# Designing a minibinder against a DUF1987 protein

The target is a DUF1987 domain-containing protein from the Bacteroidota/Chlorobiota group.

Target sequence: MSEDLKIDGTEDSPTIELNAERGEIVISGRSLPEDAFSFYAPVMNWISSYISSPKSESVFIFKLEYFNTASAKQIFKIVGMANDLSKTHKVSVKWYYDEGDRDMLSSGERFSKLTNLPFEYIQN

Starting binder sequence: NQDDDDDDEEDDELLRKLFGIFLKVLNLDDGDFTKEEERMLEKFFKIIDENARGKPDYKEFEELFEEIKEYLKIQEKKEKKKKQ

Co-folded model of the target and the binder:
């Protein structure tokens, strides 16, 4: 049974809001942690535990203003876990992007093409 | 548009296969992207972008797919030698 996980963001690290009861995985803000693996490790552990007893519907929400290459590796892994879960449960992705931020929109489109997950692109 | 639908679905399946095998590489180690992973990622993004612009290069798909498969085989053999 997963407990909720909340990490308050900083100017260089995202806010994390993981809610098992609602099946919601929210990552928002700017992602430039000095050690992306260490920062995301509790997020990875939480998602792995959640997937062992998931809700019938899960929503992965990315509200990222920016993420560096090291964070991209972790996001790839998270998207991969979401895609795996979608083989047996309903999973969707909400991908936020700022008006005119074609790079962030393109990043979401790249992830969408790599999976069978339904992406909803939401302009801030 | 029938051509777009047929090409898009086949191309998307290839991209998904590449992603699946690439994730196996990413799960071999912890930490940031290694030099090998960064090179593979750059090729991967190029292929995704070209495909999105309607200019797929299937040779690039096959080359990257085989590169990743060979890399995984080498890593698997290294693990077996260490167990011996």

Every structure and binding outcome here is a prediction from a computed target–binder complex, not a measurement.

## 1. L26Q/F33P

What does L26Q/F33P do to the starting design?

Result: Predicted binding is reduced, so the starting design remains the template, the best design so far. Binder Leu26 in helix 1 and Phe33 in the loop both rest against target Lys73 and Phe76, with Phe33 also reaching Thr69 and Ala72. The mutant cannot be placed reliably on the target. Polar glutamine and backbone-constraining proline may each disturb this packing.

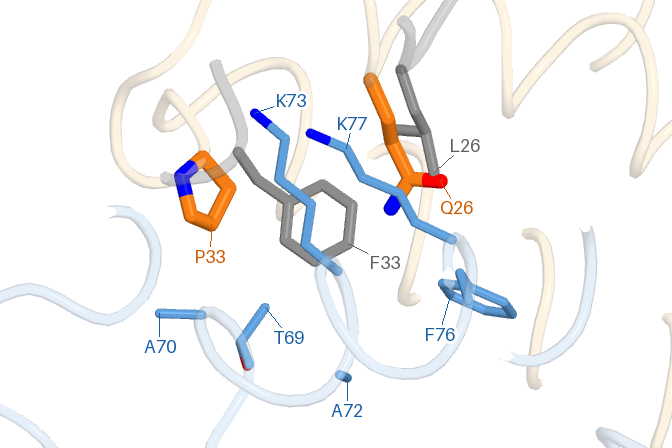
F33P and L26Q near target Thr69, Lys73 and Phe76, with old side chains gray, new ones orange and target residues blue. Throughout, dashed lines are the polar contacts of just the one model drawn; the description keeps to bonds found in a majority of the models.

## 2. R16K/G31N/F45L

How does the calculation treat R16K/G31N/F45L?

Result: Predicted binding is essentially unchanged, and the template stays. In binder helix 1, Lys16 keeps arginine's contacts with target Leu114 and Thr115 and its hydrogen bond to Asn116, but loses the bond to the Thr115 backbone. Binder Asn31 only grazes target Lys73, and Leu45 scarcely reaches target Phe76 and Arg110, suggesting that position 45 can do without a ring.

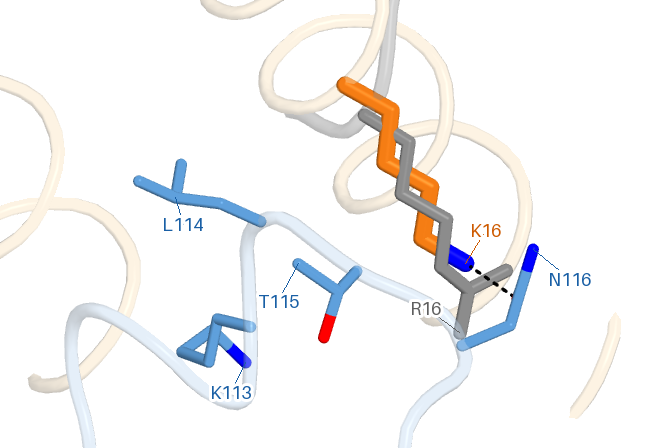
R16K beside target Leu114, Thr115 and Asn116.

## 3. F19D/F44E/F45R

What happens when F19D/F44E/F45R exchanges rings for charges?

Result: The mutant is predicted to bind far worse. Binder Phe19 in helix 1 normally covers target Phe76, Val79, Gly80, Leu114 and Thr115. From helix 2, Phe44 meets target Leu114, and Phe45 meets target Phe76 and Arg110. No dependable complex emerges, probably because burying charges against this largely nonpolar surface is costly.

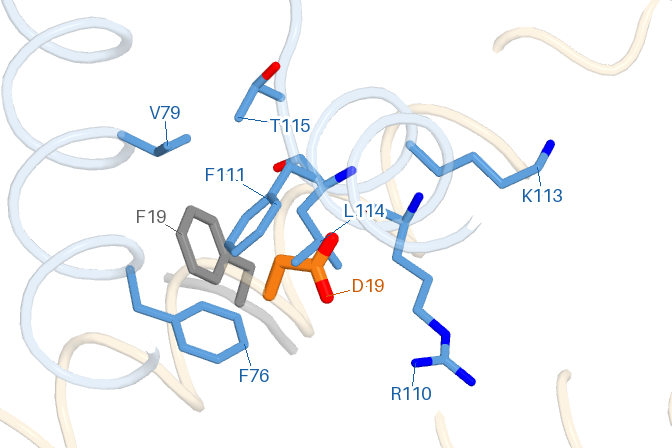
F19D, overlaid on the template's pose, near target Phe76, Val79 and Leu114.

## 4. L41G/F44Y/I48N

How does the helix 2 mutant L41G/F44Y/I48N fare?

Result: It is strongly disfavored by the calculation. In the template, binder Leu41 touches target Phe76, while binder Phe44 and Ile48 share target Leu114. The mutant's placement is uncertain. Glycine removes a side chain and tends to loosen helices, and the other substitutions add polarity, so the helix's hydrophobic face is plausibly eroded.

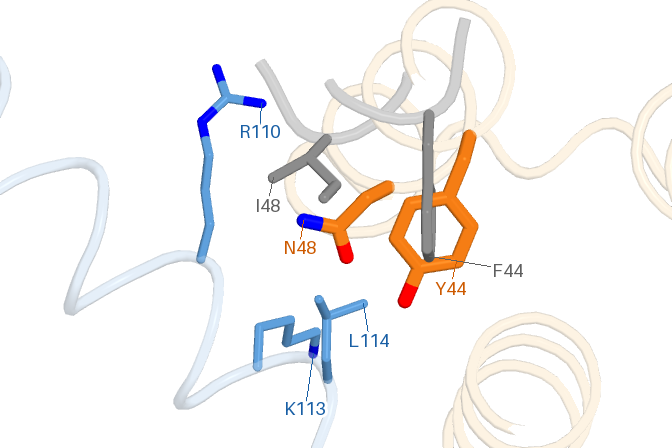
I48N and F44Y with target Arg110, Lys113 and Leu114.

## 5. F33M/A52R

What is the effect of F33M/A52R?

Result: Predicted binding is improved, and this mutant becomes the template. In binder helix 2, Ala52 hardly reaches target Lys113, whereas the longer Arg52 lies against it and forms a salt bridge with target Glu109. That may outweigh repulsion from target Arg110. In the loop, binder Met33 keeps target Thr69 and Lys73 but gives up Ala72 and Phe76; binder Glu38 also gains contact with Thr69. Neither substitution is tested alone.

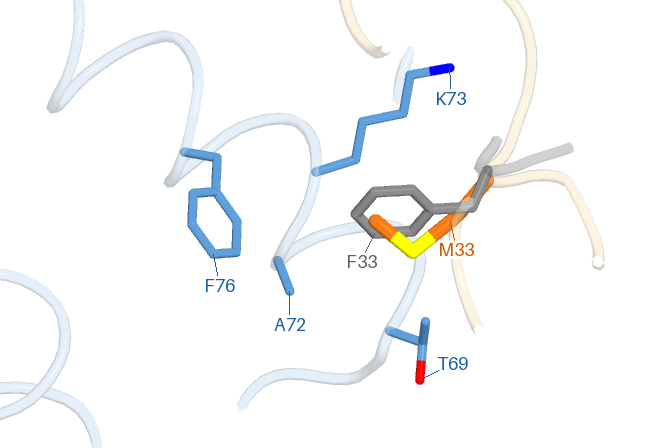
F33M among target Thr69, Ala72, Lys73 and Phe76.

## 6. D30N/E37D

Does D30N/E37D shift the prediction?

Result: Predicted binding is greatly reduced. The direct contacts do not explain why: binder Asn30 still touches target Phe37, and binder Asp37 keeps the salt bridge to target Lys73. Elsewhere, binder Asp32 gains hydrogen bonds, but binder Leu15 and Arg52 leave target Lys113, and binder Phe19 leaves target Gly80. The binder may be seated differently.

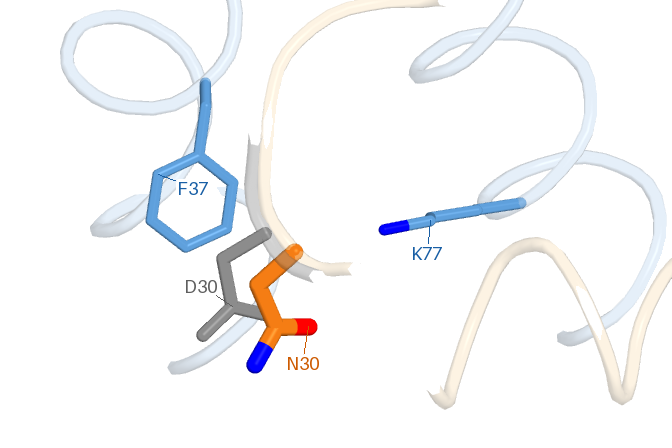
D30N near target Phe37 and Lys77.

## 7. L15I/L41P/R52L

How does L15I/L41P/R52L compare with the template?

Result: It is predicted to bind much worse. Binder Leu52 touches target Arg110 and Lys113 but cannot form the salt bridge to Glu109. Binder Ile15 loses target Lys113, and Pro41 trades target Phe76 for Thr69 and Lys73. Despite some new contacts elsewhere, binder Arg16 stops packing against target Leu114, Thr115 and Asn116. Proline may distort helix 2, compounding the lost charge pair.

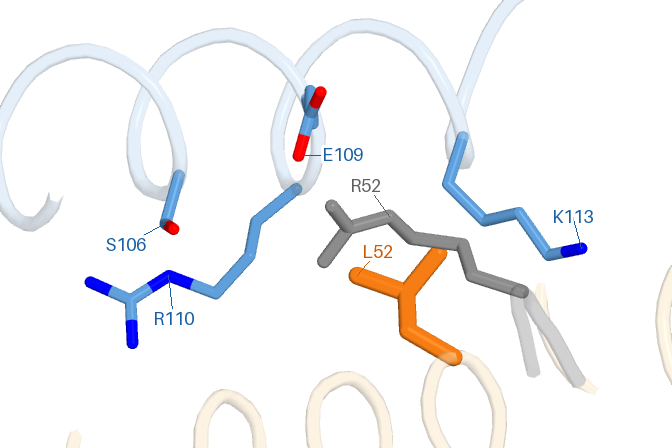
R52L facing target Glu109, Arg110 and Lys113.

## 8. F19K/L26F

What follows from F19K/L26F in helix 1?

Result: The pair is predicted to be very harmful. Binder Lys19 hydrogen-bonds to target Asn116 and the backbone of Lys113 and Thr115, but abandons Phe76 and Gly80. Binder Phe26 keeps target Lys73 and Phe76 while losing a backbone hydrogen bond to Lys77. Binder Asp12, Leu15 and Arg16 also lose contacts. The new polar bonds seem a poor exchange for the packing of Phe19.

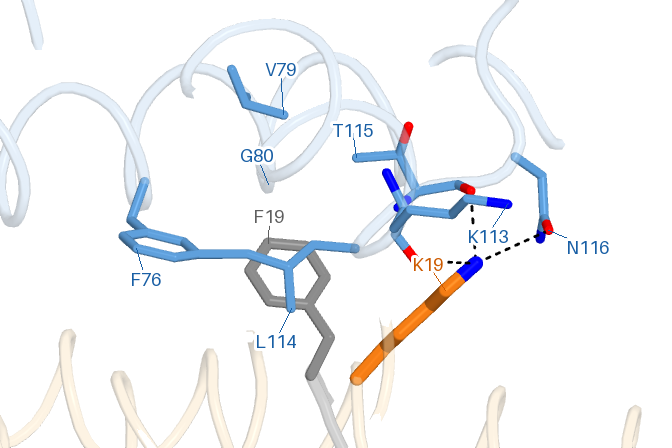
F19K with target Phe76, Leu114, Thr115 and Asn116.

## 9. D30F/L41I

Where does D30F/L41I leave the design?

Result: Predicted binding is sharply reduced. Binder Asp30 ordinarily lies against target Phe37, and binder Leu41 against target Phe76. With no trustworthy model of the new complex, the cause is unclear. A bulky ring may not fit the loop, and isoleucine, which branches near the backbone, may suit helix 2 less than leucine.

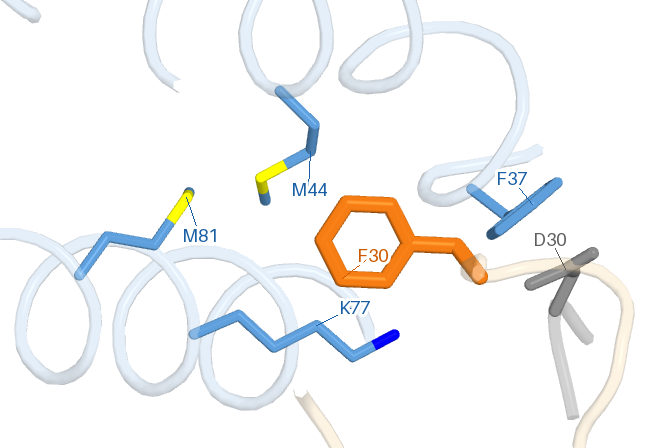
D30F beside target Phe37, Met44, Lys77 and Met81.

## 10. L15Y/D30M

What does the calculation make of L15Y/D30M?

Result: This mutant is heavily disfavored. In the template, binder Leu15 meets target Lys113 and binder Asp30 meets target Phe37; the mutant's contacts cannot be assigned. Asparagine, phenylalanine and methionine all remove the negative charge at position 30, which may matter near the target's lysines, although each comes with another substitution.

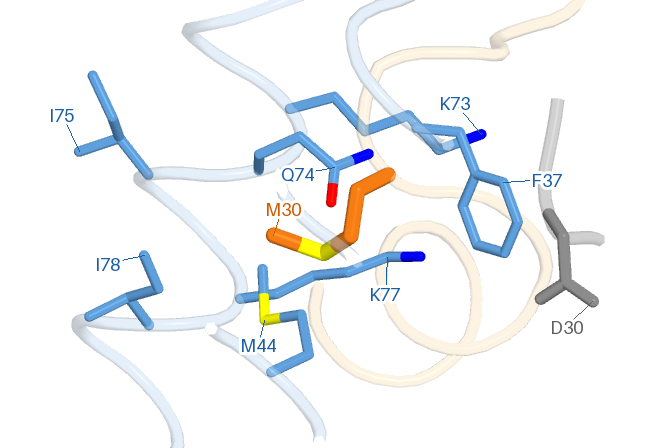
D30M, superimposed on the template's pose, near target Phe37, Lys73 and Lys77.

## 11. L26F/F45M

What happens with L26F/F45M?

Result: The mutant is predicted to bind better and becomes the template. Binder Phe26 spans target Lys73, Phe76 and now Lys77, keeping its backbone hydrogen bond to Lys77. Binder Met45 retains target Arg110 but releases Phe76, which binder Phe44 now touches. A broad ring plausibly suits the hydrocarbon stems of the lysines. Since mutant 8 also carries L26F, F19K looks the likelier culprit there.

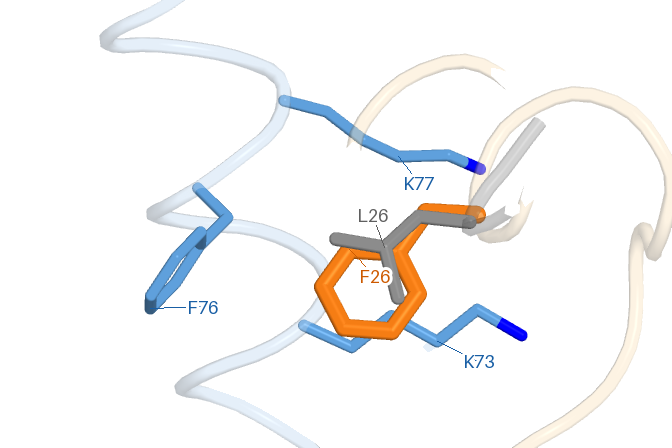
L26F with target Lys73, Phe76 and Lys77.

## 12. R16F/F26I/M33Q

How does the template respond to R16F/F26I/M33Q?

Result: Predicted binding is severely reduced. No clear binding arrangement is found, so the reasons are tentative. Binder Phe16 cannot reproduce arginine's side-chain hydrogen bond to target Asn116. Binder Ile26 offers less surface to target Phe76 and Lys77, and Gln33 puts an amide where methionine packs against target Thr69 and Lys73.

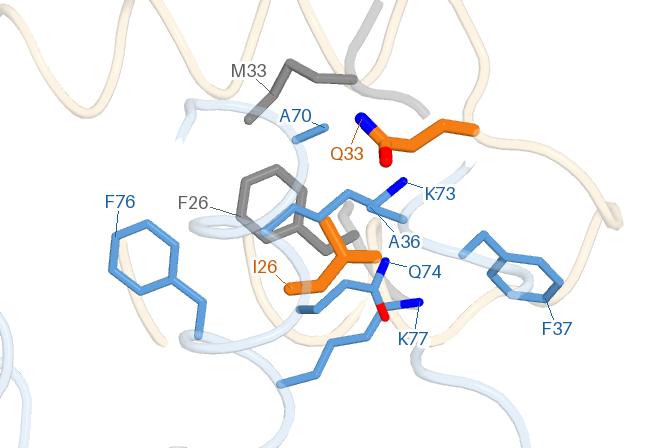
F26I and M33Q near target Ala70, Lys73, Phe76 and Lys77.

## 13. D12Q/G31I

What is predicted for D12Q/G31I?

Result: It is expected to bind far worse. Binder Asp12 in helix 1 forms a salt bridge with target Lys113 that neutral glutamine cannot make. Binder Gly31 hydrogen-bonds through its backbone to target Lys73. Because asparagine is tolerated there in mutant 2, any trouble at position 31 may reflect isoleucine's branched bulk, though the mutant's placement is unresolved.

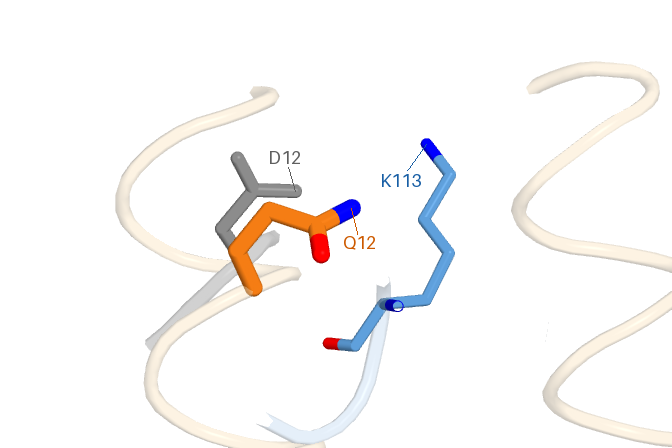
D12Q next to target Lys113.

## 14. R16K/D29E/L41Y

How does R16K/D29E/L41Y fare?

Result: It is favored by the calculation and becomes the template. Binder Lys16 preserves the packing on target Leu114, Thr115 and Asn116 and the hydrogen bond to Asn116. Binder Glu29 keeps a backbone hydrogen bond to target Lys73 but loses the salt bridge, and binder Phe26 loses its bond to target Lys77. Binder Tyr41 takes over leucine's contact with target Phe76. Ring-to-ring packing might help, but the contacts do not clearly explain the gain.

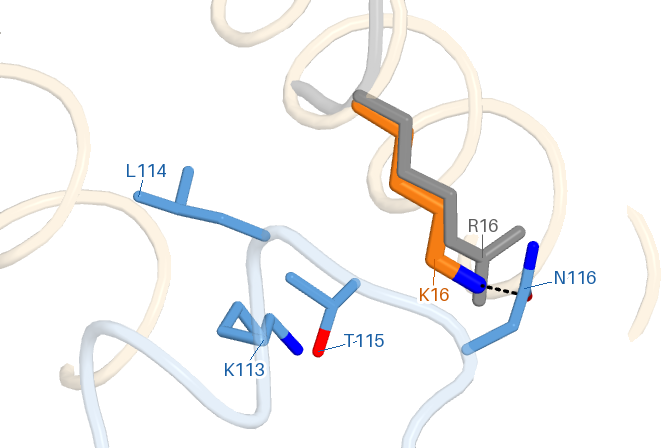
R16K with target Lys113, Leu114, Thr115 and Asn116.

## 15. L23Q/E38K

What does L23Q/E38K do?

Result: These substitutions are predicted to be highly harmful together. Binder Leu23 in helix 1 sits against target Phe76 and Lys77, whereas binder Glu38 has no consistent partner in the template. The mutant gives no reliable complex. Glutamine may weaken the nonpolar packing, and the new lysine could be repelled by target Lys73.

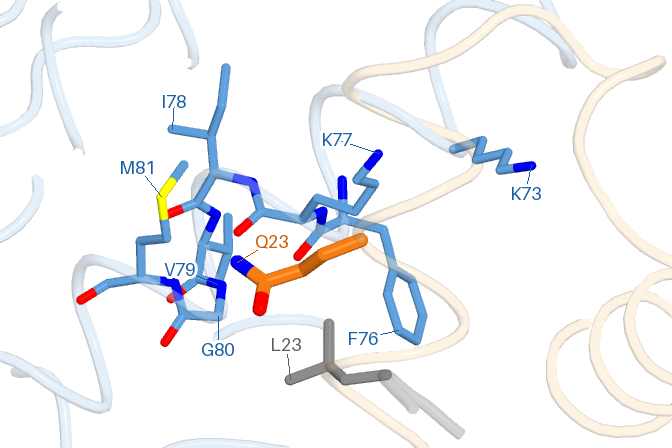
L23Q, laid over the template's pose, near target Phe76, Lys77 and Gly80.

## 16. L15I/K16I/D32Y

Does L15I/K16I/D32Y alter predicted binding?

Result: It is greatly reduced. Binder Asp32 touches target Ala70 and lies near the similarly charged target Asp35, so tyrosine could relieve repulsion. However, binder Ile16 lacks the amine needed to hydrogen-bond with target Asn116, and Ile15 may lose target Lys113, as in mutant 7. The modeled complex is too uncertain to separate these effects.

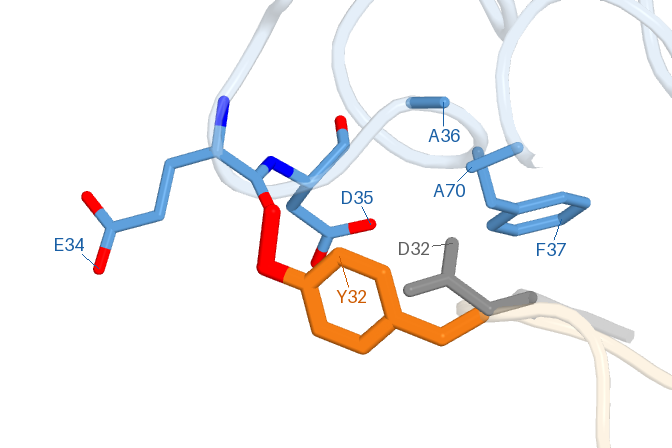
D32Y near target Asp35, Phe37 and Ala70.

## 17. K16T/E37V/R52Y

What comes of K16T/E37V/R52Y?

Result: The mutant is predicted to bind worse. The short binder Thr16 only brushes target Leu114 and loses the hydrogen bond to Asn116. Binder Val37 gives up the salt bridge to target Lys73, while Tyr52 leans on target Lys113 instead of pairing with Glu109. These lost polar links probably account for the decline.

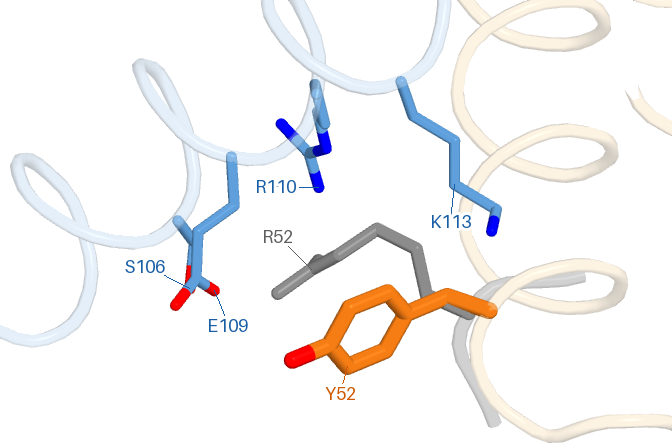
R52Y beside target Glu109, Arg110 and Lys113.

## 18. F26A/F44Q

How does F26A/F44Q compare with the template?

Result: The calculation strongly disfavors it. Binder Phe26 and Phe44 reach target Phe76 from different helices, and Phe44 also covers target Leu114. The mutant has no well-defined position on the target. Alanine is likely too small, and glutamine too polar, to replace those rings.

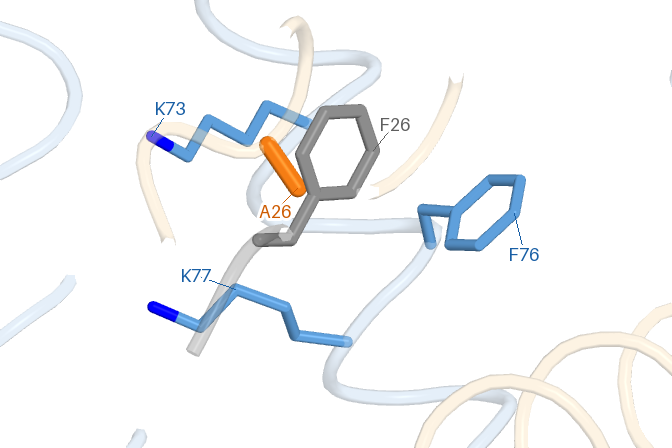
F26A, overlaid on the template's pose, with target Lys73, Phe76 and Lys77.

## The best design

Mutant 14 is the best overall and is predicted to bind far better than the starting design, with a confidently modeled interface. It carries R16K/L26F/D29E/F33M/L41Y/F45M/A52R.

Final binder sequence: NQDDDDDDEEDDELLKKLFGIFLKVFNLEDGDMTKEEERMYEKFMKIIDENRRGKPDYKEFEELFEEIKEYLKIQEKKEKKKKQ

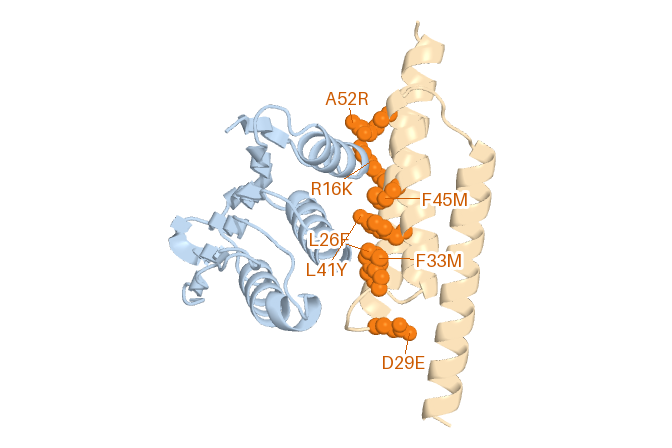
The final complex, with the target pale blue, the binder pale orange and side chains that differ from the start as orange spheres.

## What this target wants from a binder

The predictions favor a broad hydrophobic face over target Phe76 and Leu114. Binder Phe19, Phe22, Leu23, Phe26, Tyr41 and Phe44 gather around Phe76, while Phe19, Phe44 and Ile48 cover Leu114. Large nonpolar or aromatic side chains suit these sites, and methionine serves at binder positions 33 and 45.

Around that core, they favor complementary charges: binder Asp12 with target Lys113, binder Glu37 with target Lys73, binder Asp49 with target Arg110, and binder Arg52 with target Glu109. Binder position 16 does best with lysine or arginine, long enough to hydrogen-bond to target Asn116. In the loop, aspartate is preferred at position 30, beside target Phe37.

The calculation disfavors mutants that put charged, amide or tiny side chains in the core, glycine or proline at position 41, or bulky hydrophobic residues at loop positions 30 to 32. Because every mutant combines substitutions, these preferences for individual positions remain inferences.